A lysine sits on a loop in the middle of this binding site, its long, positively charged side chain flanked by hydrophobic and aromatic residues. It belongs to a PRC-barrel domain containing protein from Methanomicrobia, and the binder is an antibody Fv.

The target, possibly a single domain of that protein: MRGIKEMREGRMFAQKLSYKEVLDSEGREMGVLYNIVVDAKTGILTELVIKPASELDTSGFKKENDYILIPFDAVKSVRDVIVLDSEKIKTRA

The starting design: VH: QVQLVQSGAEVKKPGASVKVSCKASGYTITRYLTGWFRQAPGQGLEWIGDINLKFDLSNYNEIFKGKATMTADTSTNTAYMELSSLRSEDTAVYYCSRRTSDLTEVYWGQGTLVTVSS VL: DIQMTQRPDSLSASVGDRVTMSCKSSQSLYFLLFGRNELTWYQQKPGQPPKLLIYWASNRASGVPDRFSGSGSGTDFTFTISSLQPEDIATYYCQNVLFIPATFGQGTKVEIK

A model of the two together, with the target as the first chain:
């Protein structure tokens, strides 16, 4: 049996901002925020867990199951929607 | 006016299943979170999970994964929770709740007593 | 899982008394992005569903009398009834609403002497 995200040592999940729409800096739809990953030792928010929009090409993102993981420091603003800094959402080295 | 009306009390034998309904009125269930909770007799509250029906996303308390399944019928504006493989320790009052995401408004159903006895 | 510990388990006080109870979480509930603590307090009278009293640790929900208040930050929270009334006989629960699972404290039962 598999939950939506398997609990890993040192990680917790925060259910805040859940279900807000997520956009990149150019206003393009990324998807919907599902949960936020938290480092259990420090309490630092580390990643957004996003259900990607059906039209989004996810090939360049860190993934876990059907979700993409975006560094939390990519959050540019939070209002009715979450806007990400396009420069910080890239996972390519 | 927001109202959540739950199905009536159930008595079940160990190993059976039960499906609790939560009929919502005064709002559309796809626009708010629906939460599920339980409370064993004389005990505290436990969070089972919540579901966002607009995006078909849910979170379960890990101890209820495989035990509880949250669903809905949007055509009847009714949420459901099914409990499987019932055991005597599943005897509790089960509540549904409509919640804003920031939890500044919370409405509760009246509760459904599920009794599991041999 | 995040633990929520309430103290005391029960208390008995007279009408008009100031009643105080604590709730401690095993992880900070301070959500830095919004600058608020994601902790709620509920009242549950016998035979009734819970009722939301306090959200964000210190904000009274609509229609809640001002004798009810919450305070605290991070891991340590306090709920106070400034002048206990007969209708306040209930069990009071805190809940973590930041982390999954959204655990409750075990409750503090308030009785009248």
């Amino acid at each position: 049996m598999r939950g939506i995200k398997e609990m890993r040592e040192g990680r917790m999940f925060a259910q805040k901002l859940s279900y807000k729409e997520v956009l990149d800096s150019e206003g393009r739809e990324m998807g919907v925020l599902y949960n936020i990953v938290v480092d259990a030792k420090t309490g630092i928010l580390t990643e957004l867990v996003i259900k990607p929009a059906s039209e989004l090409d996810t090939s360049g993102f860190k993934k876990e199951n059907d979700y993409i993981l975006i560094p939390f420091d990519a959050v540019k603003s939070v209002r009715d929607v979450i806007v990400l800094d396009s420069e910080k959402i890239k996972t390519r080295a | 006016q927001v109202q959540l009306v739950q199905s009536g009390a159930e008595v079940k034998k160990p190993g059976a299943s039960v499906k609790v309904s939560c009929k919502a009125s005064g709002y559309t269930i796809t626009r708010y979170l629906t939460g599920w909770f339980r409370q064993a007799p004389g005990q505290g509250l436990e969070w089972i999970g919540d579901i966002n029906l607009k995006f078909d996303l849910s979170n379960y308390n890990e101890i209820f994964k495989g035990k509880a399944t949250m669903t809905a019928d949007t055509s009847t504006n009714t949420a459901y929770m099914e409990l499987s493989s019932l055991r005597s320790e599943d005897t509790a009052v089960y509540y549904c709740s409509r919640r804003t995401s920031d939890l500044t408004e919370v409405y509760w159903g009246q509760g459904t007593l599920v009794t599991v006895s041999s | 899982d995040i633990q929520m510990t309430q103290r005391p388990d029960s208390l008995s006080a007279s009408v008009g008394d100031r009643v105080t109870m604590s709730c401690k979480s095993s992880q900070s509930l301070y959500f830095l992005l919004f600058g608020r603590n994601e902790l709620t307090w509920y009242q549950q009278k016998p035979g009734q569903p819970p009722k939301l009293l306090i959200y964000w640790a210190s904000n009274r929900a609509s229609g809640v009398p001002d004798r009810f208040s919450g305070s605290g930050s991070g891991t340590d929270f306090t709920f106070t009834i400034s002048s206990l009334q007969p209708e306040d006989i209930a069990t009071y629960y805190c809940q973590n609403v930041l982390f999954i699972p959204a655990t409750f404290g075990q409750g503090t039962k308030v009785e009248i002497k």

Every structure and outcome here is a computer prediction, with nothing measured at the bench. Numbering runs sequentially along each chain, and residues without a VH or VL tag belong to the target.

At the outset, VL surrounds that lysine, Lys16, and reaches the nearby Met12, Ala14 and Leu17, while VH covers Tyr19 and Tyr34. Each variant is built on the current lead, initially the starting design.

## Two leucines

What does VH Leu57→Thr / VL Leu98→Asn do? It scores far below the current lead. VH Leu57 lies against Tyr19, Tyr34, Lys51 and Tyr67, and VL Leu98 against Ala14 and Lys16. The variant has no reliable pose, perhaps because both replacements offer less nonpolar surface.

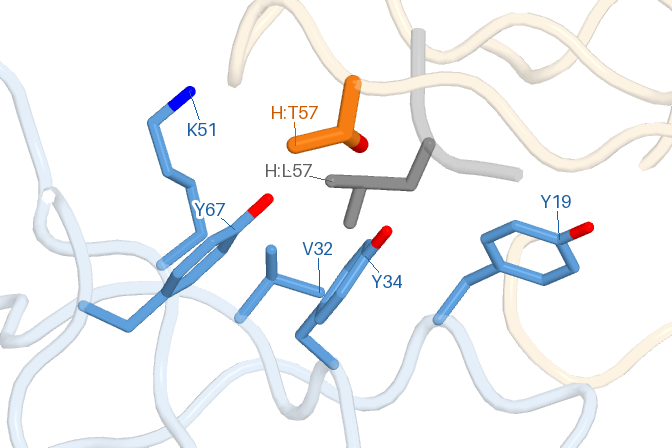
VH Leu57→Thr near Tyr19, Tyr34, Lys51 and Tyr67, with the old side chain gray, the new one orange and target residues blue. Here and below, any dashes link polar atoms that lie close in one sampled model; some don't hold up in repeat predictions, and the text doesn't count them.

## CDR-H1 and CDR-H3

How does VH Leu33→Met / VH Leu103→Trp fare? It is predicted to weaken binding sharply. VH Leu33 rests on Tyr19, while VH Leu103 only grazes Lys16. The longer side chains may not fit, but without a trustworthy pose that is a guess.

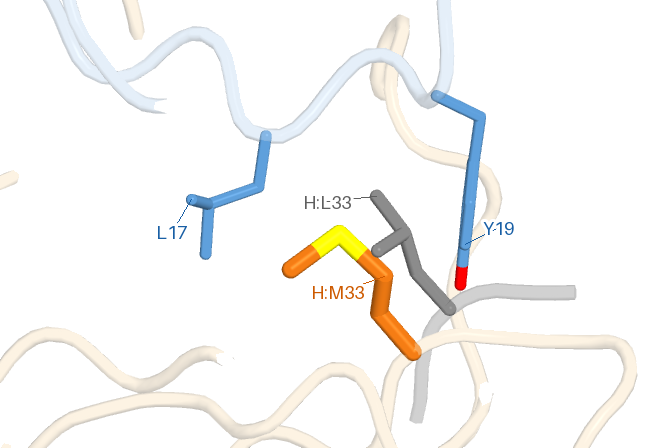
VH Leu33→Met beside Leu17 and Tyr19.

## A pair of threonines

What about VH Ser58→Thr / VL Phe99→Thr? The pair is predicted to be strongly deleterious. VH Ser58 bonds to Tyr34 through its backbone, and VL Phe99 covers Met12, Ala14 and Val38. No dependable pose emerges; threonine is plausibly too small and polar for that hydrophobic patch.

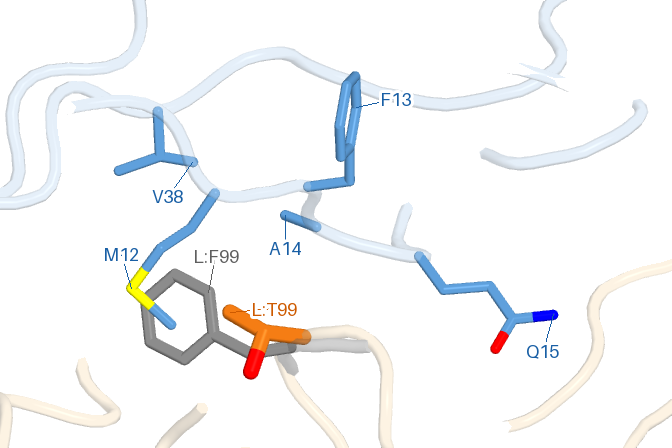
VL Phe99→Thr, overlaid on the earlier pose, near Met12, Ala14 and Val38.

## CDR-H1 and CDR-L1

Where does VH Leu33→Met / VL Phe31→Leu land? It scores below the current lead. VL Phe31 spans Lys16, Leu17, Ile36 and Leu45, which a leucine may cover less well. The pose is uncertain, though, and the methionine facing Tyr19 could equally be responsible.

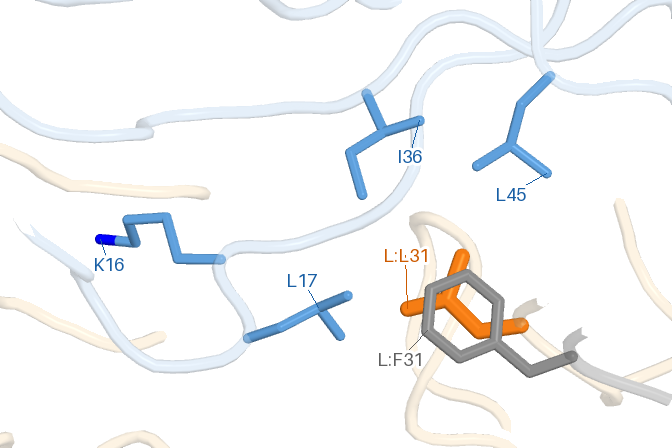
VL Phe31→Leu among Lys16, Leu17, Ile36 and Leu45.

## Changing the charges

What follows from VH Asn59→Lys / VL Glu38→Trp? The swaps are predicted to destabilize the complex. VL Glu38 forms a salt bridge with Lys16, whereas tryptophan sits against Ser18. VH Lys59 hydrogen-bonds to the backbone of Lys16 and Tyr34 but drops the asparagine's bond to Asn35.

The pose shifts, gaining a salt bridge from VH Lys54 to Glu21 but losing hydrogen bonds from VH Asp50, Phe55 and Ser58. The new contacts apparently do not repay the loss.

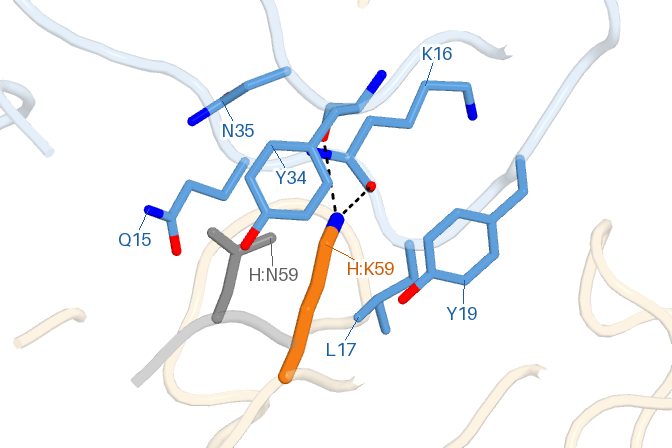
VH Asn59→Lys near Lys16, Tyr19, Tyr34 and Asn35.

## Trimming the third loops

How does VH Ser101→Gly / VL Ile100→Val compare? It scores far below the current lead. VH Ser101 hardly reaches Lys16, while VL Ile100 pairs backbones with Phe13 and leans on Gln15. No reliable pose explains the drop, though glycine could loosen CDR-H3 and valine could reduce packing.

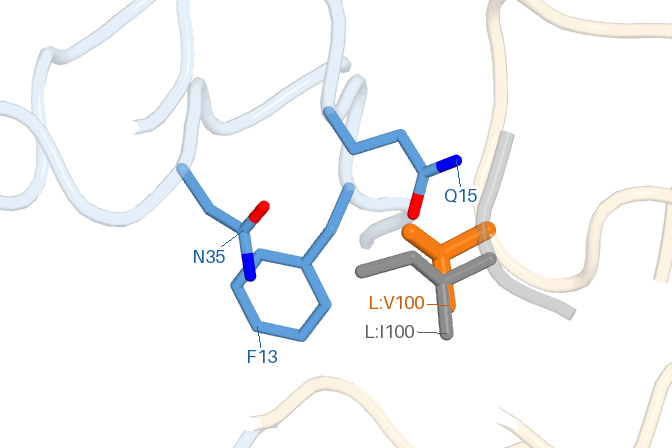
VL Ile100→Val near Phe13, Gln15 and Asn35.

## The CDR-L1 phenylalanines

What is the effect of VL Phe31→Glu / VL Phe34→Tyr? It is predicted to weaken binding greatly. Both original rings touch Leu17, and VL Phe34 also reaches Val78. Glutamate might seem a partner for Lys16, but burying polar groups among hydrophobic residues is probably costly. The variant's pose is unresolved.

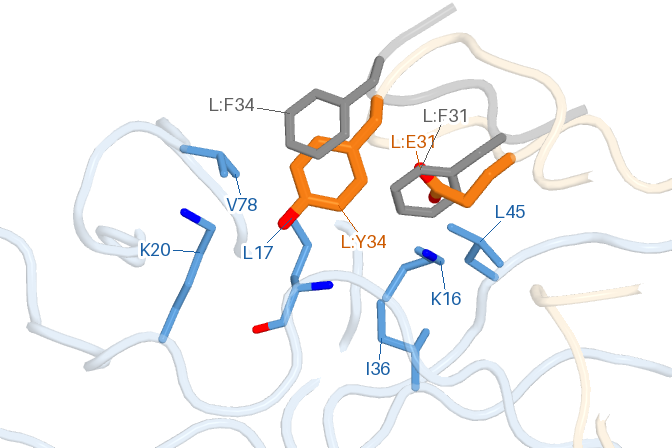
VL Phe31→Glu / VL Phe34→Tyr, overlaid on the earlier pose, near Lys16, Leu17, Leu45 and Val78.

## Moving a ring in CDR-H2

What happens with VH Phe55→Leu / VH Leu57→Phe? The exchange is predicted to be highly deleterious. VH Phe55 lies on Tyr19 and Val32, with VH Leu57 sharing Tyr19. The composition is unchanged yet no convincing pose remains, suggesting that shape matters as well as hydrophobicity.

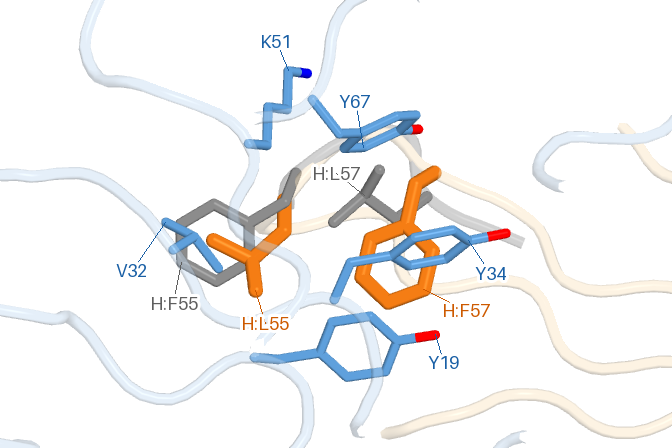
VH Phe55→Leu / VH Leu57→Phe, overlaid on the earlier pose, near Tyr19, Val32 and Tyr34.

## Polar neighbors in CDR-H2

And VH Ser58→Asp / VH Asn59→Gly? This variant scores below the current lead. Both original residues hydrogen-bond to Tyr34, and VH Asn59 also bonds to Asn35. The new pose is unreliable, but glycine has no side chain to stand in for the amide.

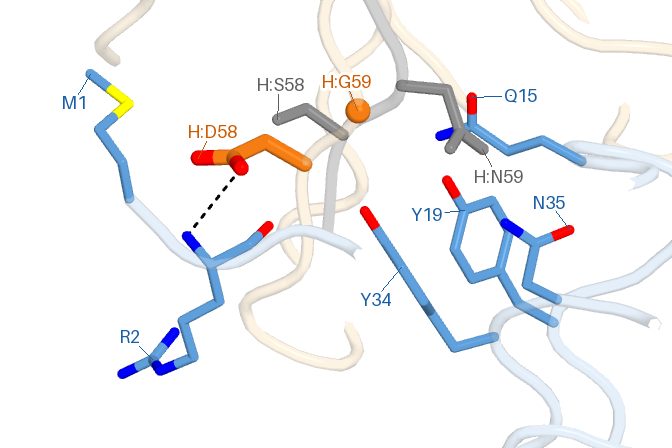
VH Ser58→Asp / VH Asn59→Gly near Gln15, Tyr34 and Asn35.

## Valine out, valine in

What comes of VH Leu33→Val / VL Val97→Gln? It is predicted to destabilize the complex severely. Valine may fall short of Tyr19, and glutamine adds bulk where VL Val97 just brushes Lys16. Lacking a credible pose, neither idea can be checked.

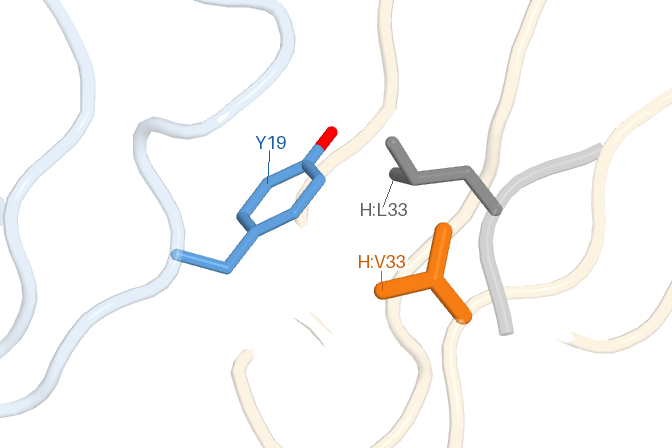
VH Leu33→Val beside Tyr19.

## A lysine and a glutamine

How does VH Asp50→Lys / VL Phe31→Gln turn out? It is predicted to weaken binding substantially. One swap reverses the charge of a residue that hydrogen-bonds to Gln15, and the other removes the ring beside Lys16 and Leu17. Either might explain why no settled pose appears.

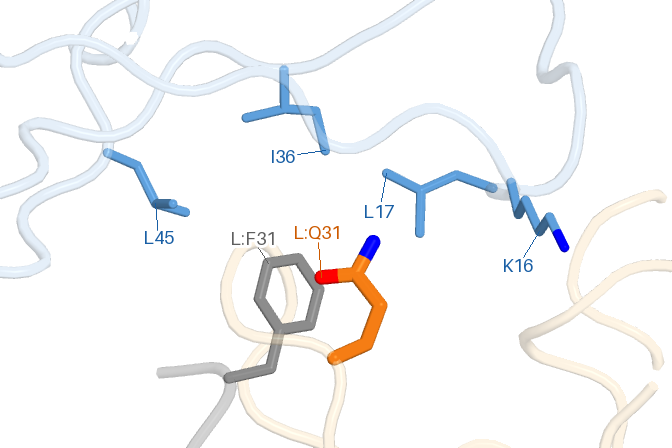
VL Phe31→Gln among Lys16, Leu17, Ile36 and Leu45.

## A phenylalanine on each chain

What does VH Phe55→Leu / VL Phe99→Pro bring? It scores far below the current lead, without a reliable pose. The swaps take rings away from Tyr19 and Val32 on one side and from Met12, Ala14 and Val38 on the other. Proline could also distort CDR-L3, whose backbone bonds to Phe13 and Gln15.

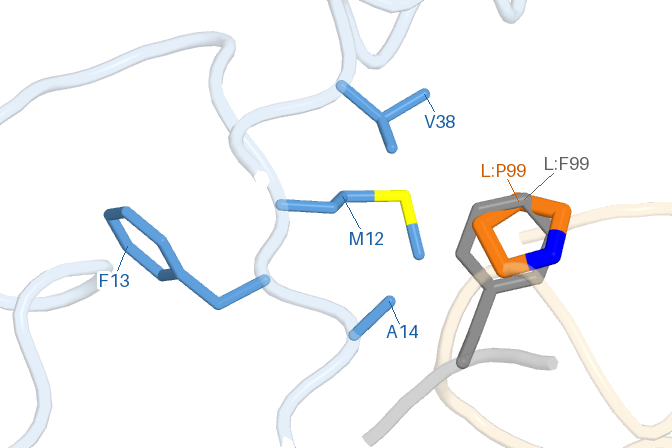
VL Phe99→Pro near Met12, Phe13, Ala14 and Val38.

## Aspartate and histidine

What about VH Asn59→Asp / VL Phe34→His? The pair is predicted to be deleterious. Aspartate bonds to Tyr19 and Tyr34 but no longer to Asn35, perhaps because it lacks the amide's hydrogen-bond donor. Histidine keeps Leu17 but loses Val78. Either loss could contribute.

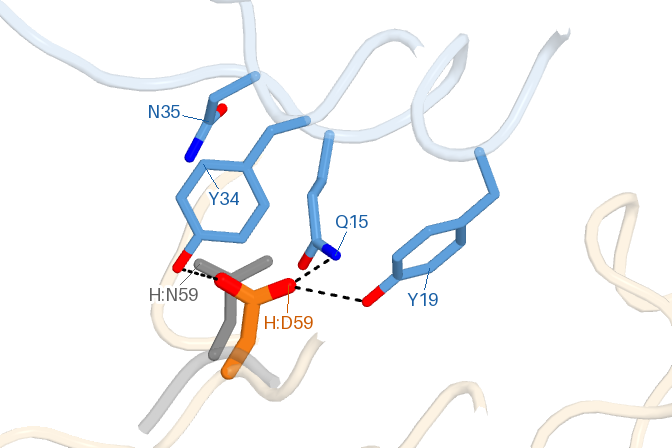
VH Asn59→Asp near Gln15, Tyr19, Tyr34 and Asn35.

## The middle of CDR-H2

How does VH Asp56→Tyr / VH Leu57→Met fare? It is predicted to strengthen binding and becomes the current lead. Methionine keeps Tyr19, Tyr34 and Lys51 and trades Tyr67 for Val32. Its flexible chain may suit this surface better than the threonine or phenylalanine tried earlier. VH residue 56 has no steady contact before or after, though it could act indirectly.

Elsewhere, VH Asn59 gains a hydrogen bond to Tyr19, VH Phe55 loses its backbone bond to Lys51, and VL Leu33 leaves Val78.

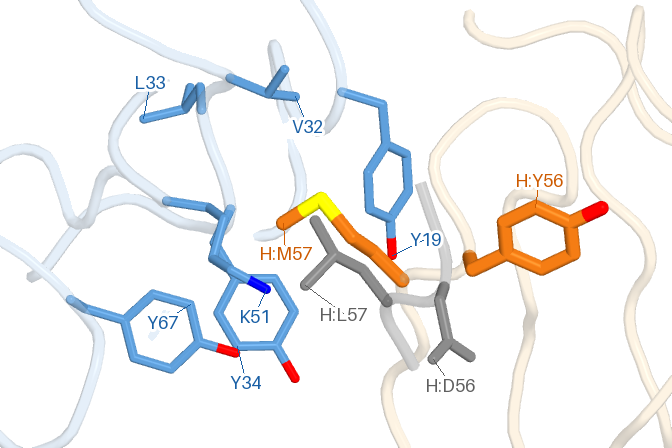
VH Asp56→Tyr / VH Leu57→Met near Tyr19, Val32, Tyr34 and Lys51.

## CDR-L1 and CDR-L3

What does VL Gln27→Val / VL Ala102→Leu do? It scores above the current lead, and both swaps carry forward. Valine sits against Met12 as glutamine did, offering a nonpolar match, while leucine just reaches Gln15, which alanine did not steadily touch. VL Ile2 now meets Met12, VL Leu32 meets Ile44 and VL Phe34 meets Lys16, so the gain may come from closer packing across VL.

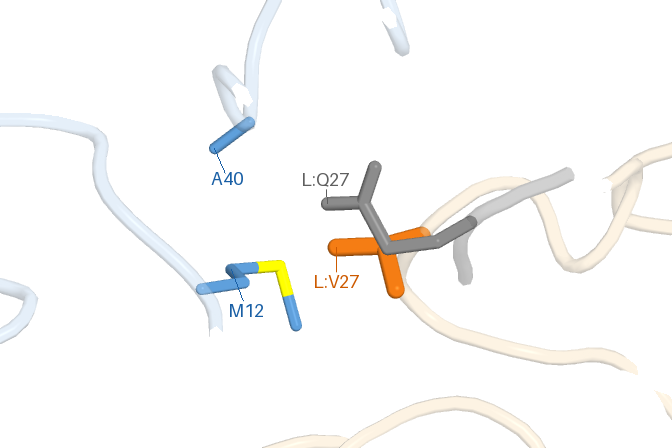
VL Gln27→Val near Met12 and Ala40.

## Two VL leucines

Where does VL Leu32→Ile / VL Leu98→Tyr land? It is predicted to stabilize the complex and takes over as the current lead. Tyrosine retains leucine's contacts with Ala14 and Lys16 and the backbone bond to Gln15. Its ring may give the lysine a broader surface than leucine or asparagine can.

The contacts alone do not explain the gain, however. Isoleucine only skims Gly43, Ile44 and Leu45, where VL Leu32 sat against Gly43 and Ile44. VH Asn59 also loses its bond to Tyr19, and VL Phe34 leaves Lys16.

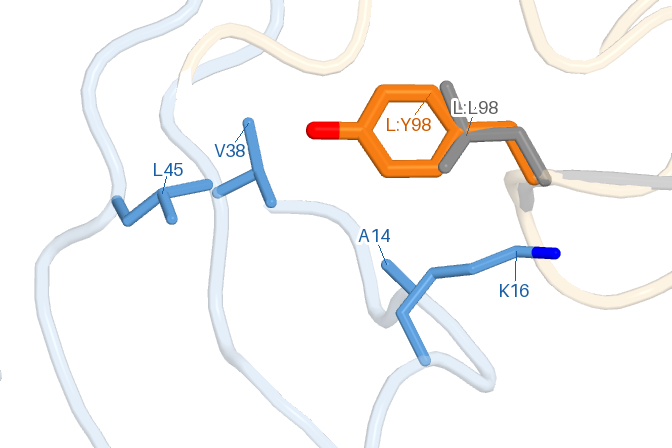
VL Leu98→Tyr near Ala14, Lys16, Val38 and Leu45.

## Asparagine and alanine

What follows from VH Ser58→Asn / VL Phe99→Ala? It is predicted to weaken binding markedly. Alanine keeps Met12 but loses Ala14 and Val38, and asparagine merely grazes Tyr34, without serine's backbone bond. VH Asn59 also lets go of Tyr34, and VH Leu33 of Tyr19. New contacts, including a bond from VL Tyr98 to the Gly43 backbone, seem not to compensate.

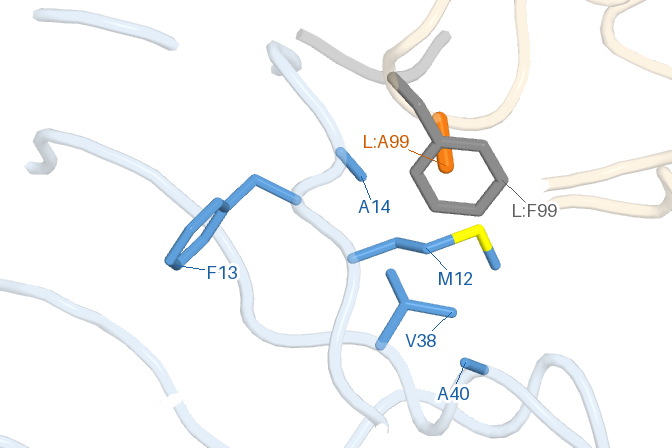
VL Phe99→Ala near Met12, Ala14 and Val38.

## Tryptophan and asparagine

How does VH Leu33→Trp / VL Ile100→Asn compare? It scores far below the current lead. Tryptophan may crowd Tyr19, and asparagine removes the nonpolar side chain lying on Gln15. With no dependable pose, the cause stays open.

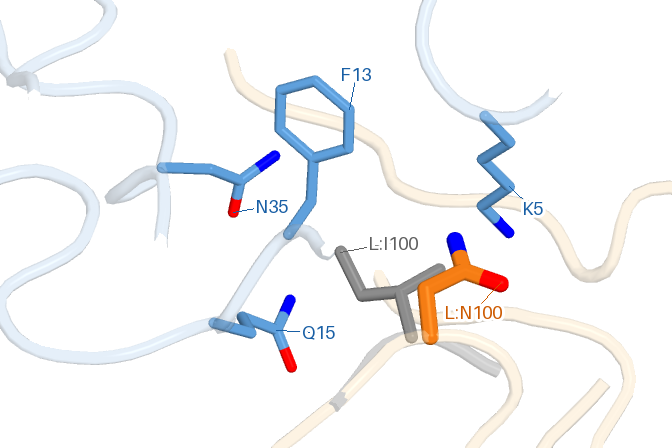
VL Ile100→Asn, overlaid on the earlier pose, near Phe13, Gln15 and Asn35.

## What the target wants

The best design carries VH Asp56→Tyr / VH Leu57→Met / VL Gln27→Val / VL Leu32→Ile / VL Leu98→Tyr / VL Ala102→Leu. It scores far above the start, with a confidently modelled interface.

Its sequence: VH: QVQLVQSGAEVKKPGASVKVSCKASGYTITRYLTGWFRQAPGQGLEWIGDINLKFYMSNYNEIFKGKATMTADTSTNTAYMELSSLRSEDTAVYYCSRRTSDLTEVYWGQGTLVTVSS VL: DIQMTQRPDSLSASVGDRVTMSCKSSVSLYFILFGRNELTWYQQKPGQPPKLLIYWASNRASGVPDRFSGSGSGTDFTFTISSLQPEDIATYYCQNVYFIPLTFGQGTKVEIK

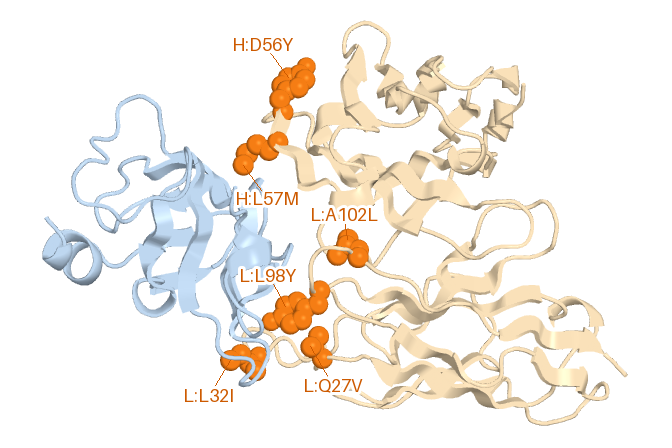
The final complex, with the target pale blue, the binder pale orange and side chains that differ from the start as orange spheres.

Because the swaps came in pairs, each preference is an inference. Around Lys16, the predictions favor the charge of VL Glu38 and the rings of VL Phe31 and Tyr98, with VL Phe34 on neighboring Leu17. The Met12, Ala14 and Val38 patch appears to want a large hydrophobic residue, VL Phe99, with VL Val27 at its edge. VL Tyr98 and Ile100 hold the backbone bonds to Gln15 and Phe13.

Across Tyr19, Val32 and Tyr34, the predictions favor closely fitted nonpolar side chains: VH Leu33, Phe55 and Met57. Alongside them, VH Asp50, Ser58 and Asn59 supply hydrogen bonds to Gln15, Tyr34 and Asn35.

The predictions argue against smaller or more polar replacements for the contacting phenylalanines, resizing VH Leu33, and disturbing the salt bridge or the polar residues facing Gln15 and Tyr34. They favor keeping that core while adjusting the nonpolar and aromatic surface around it.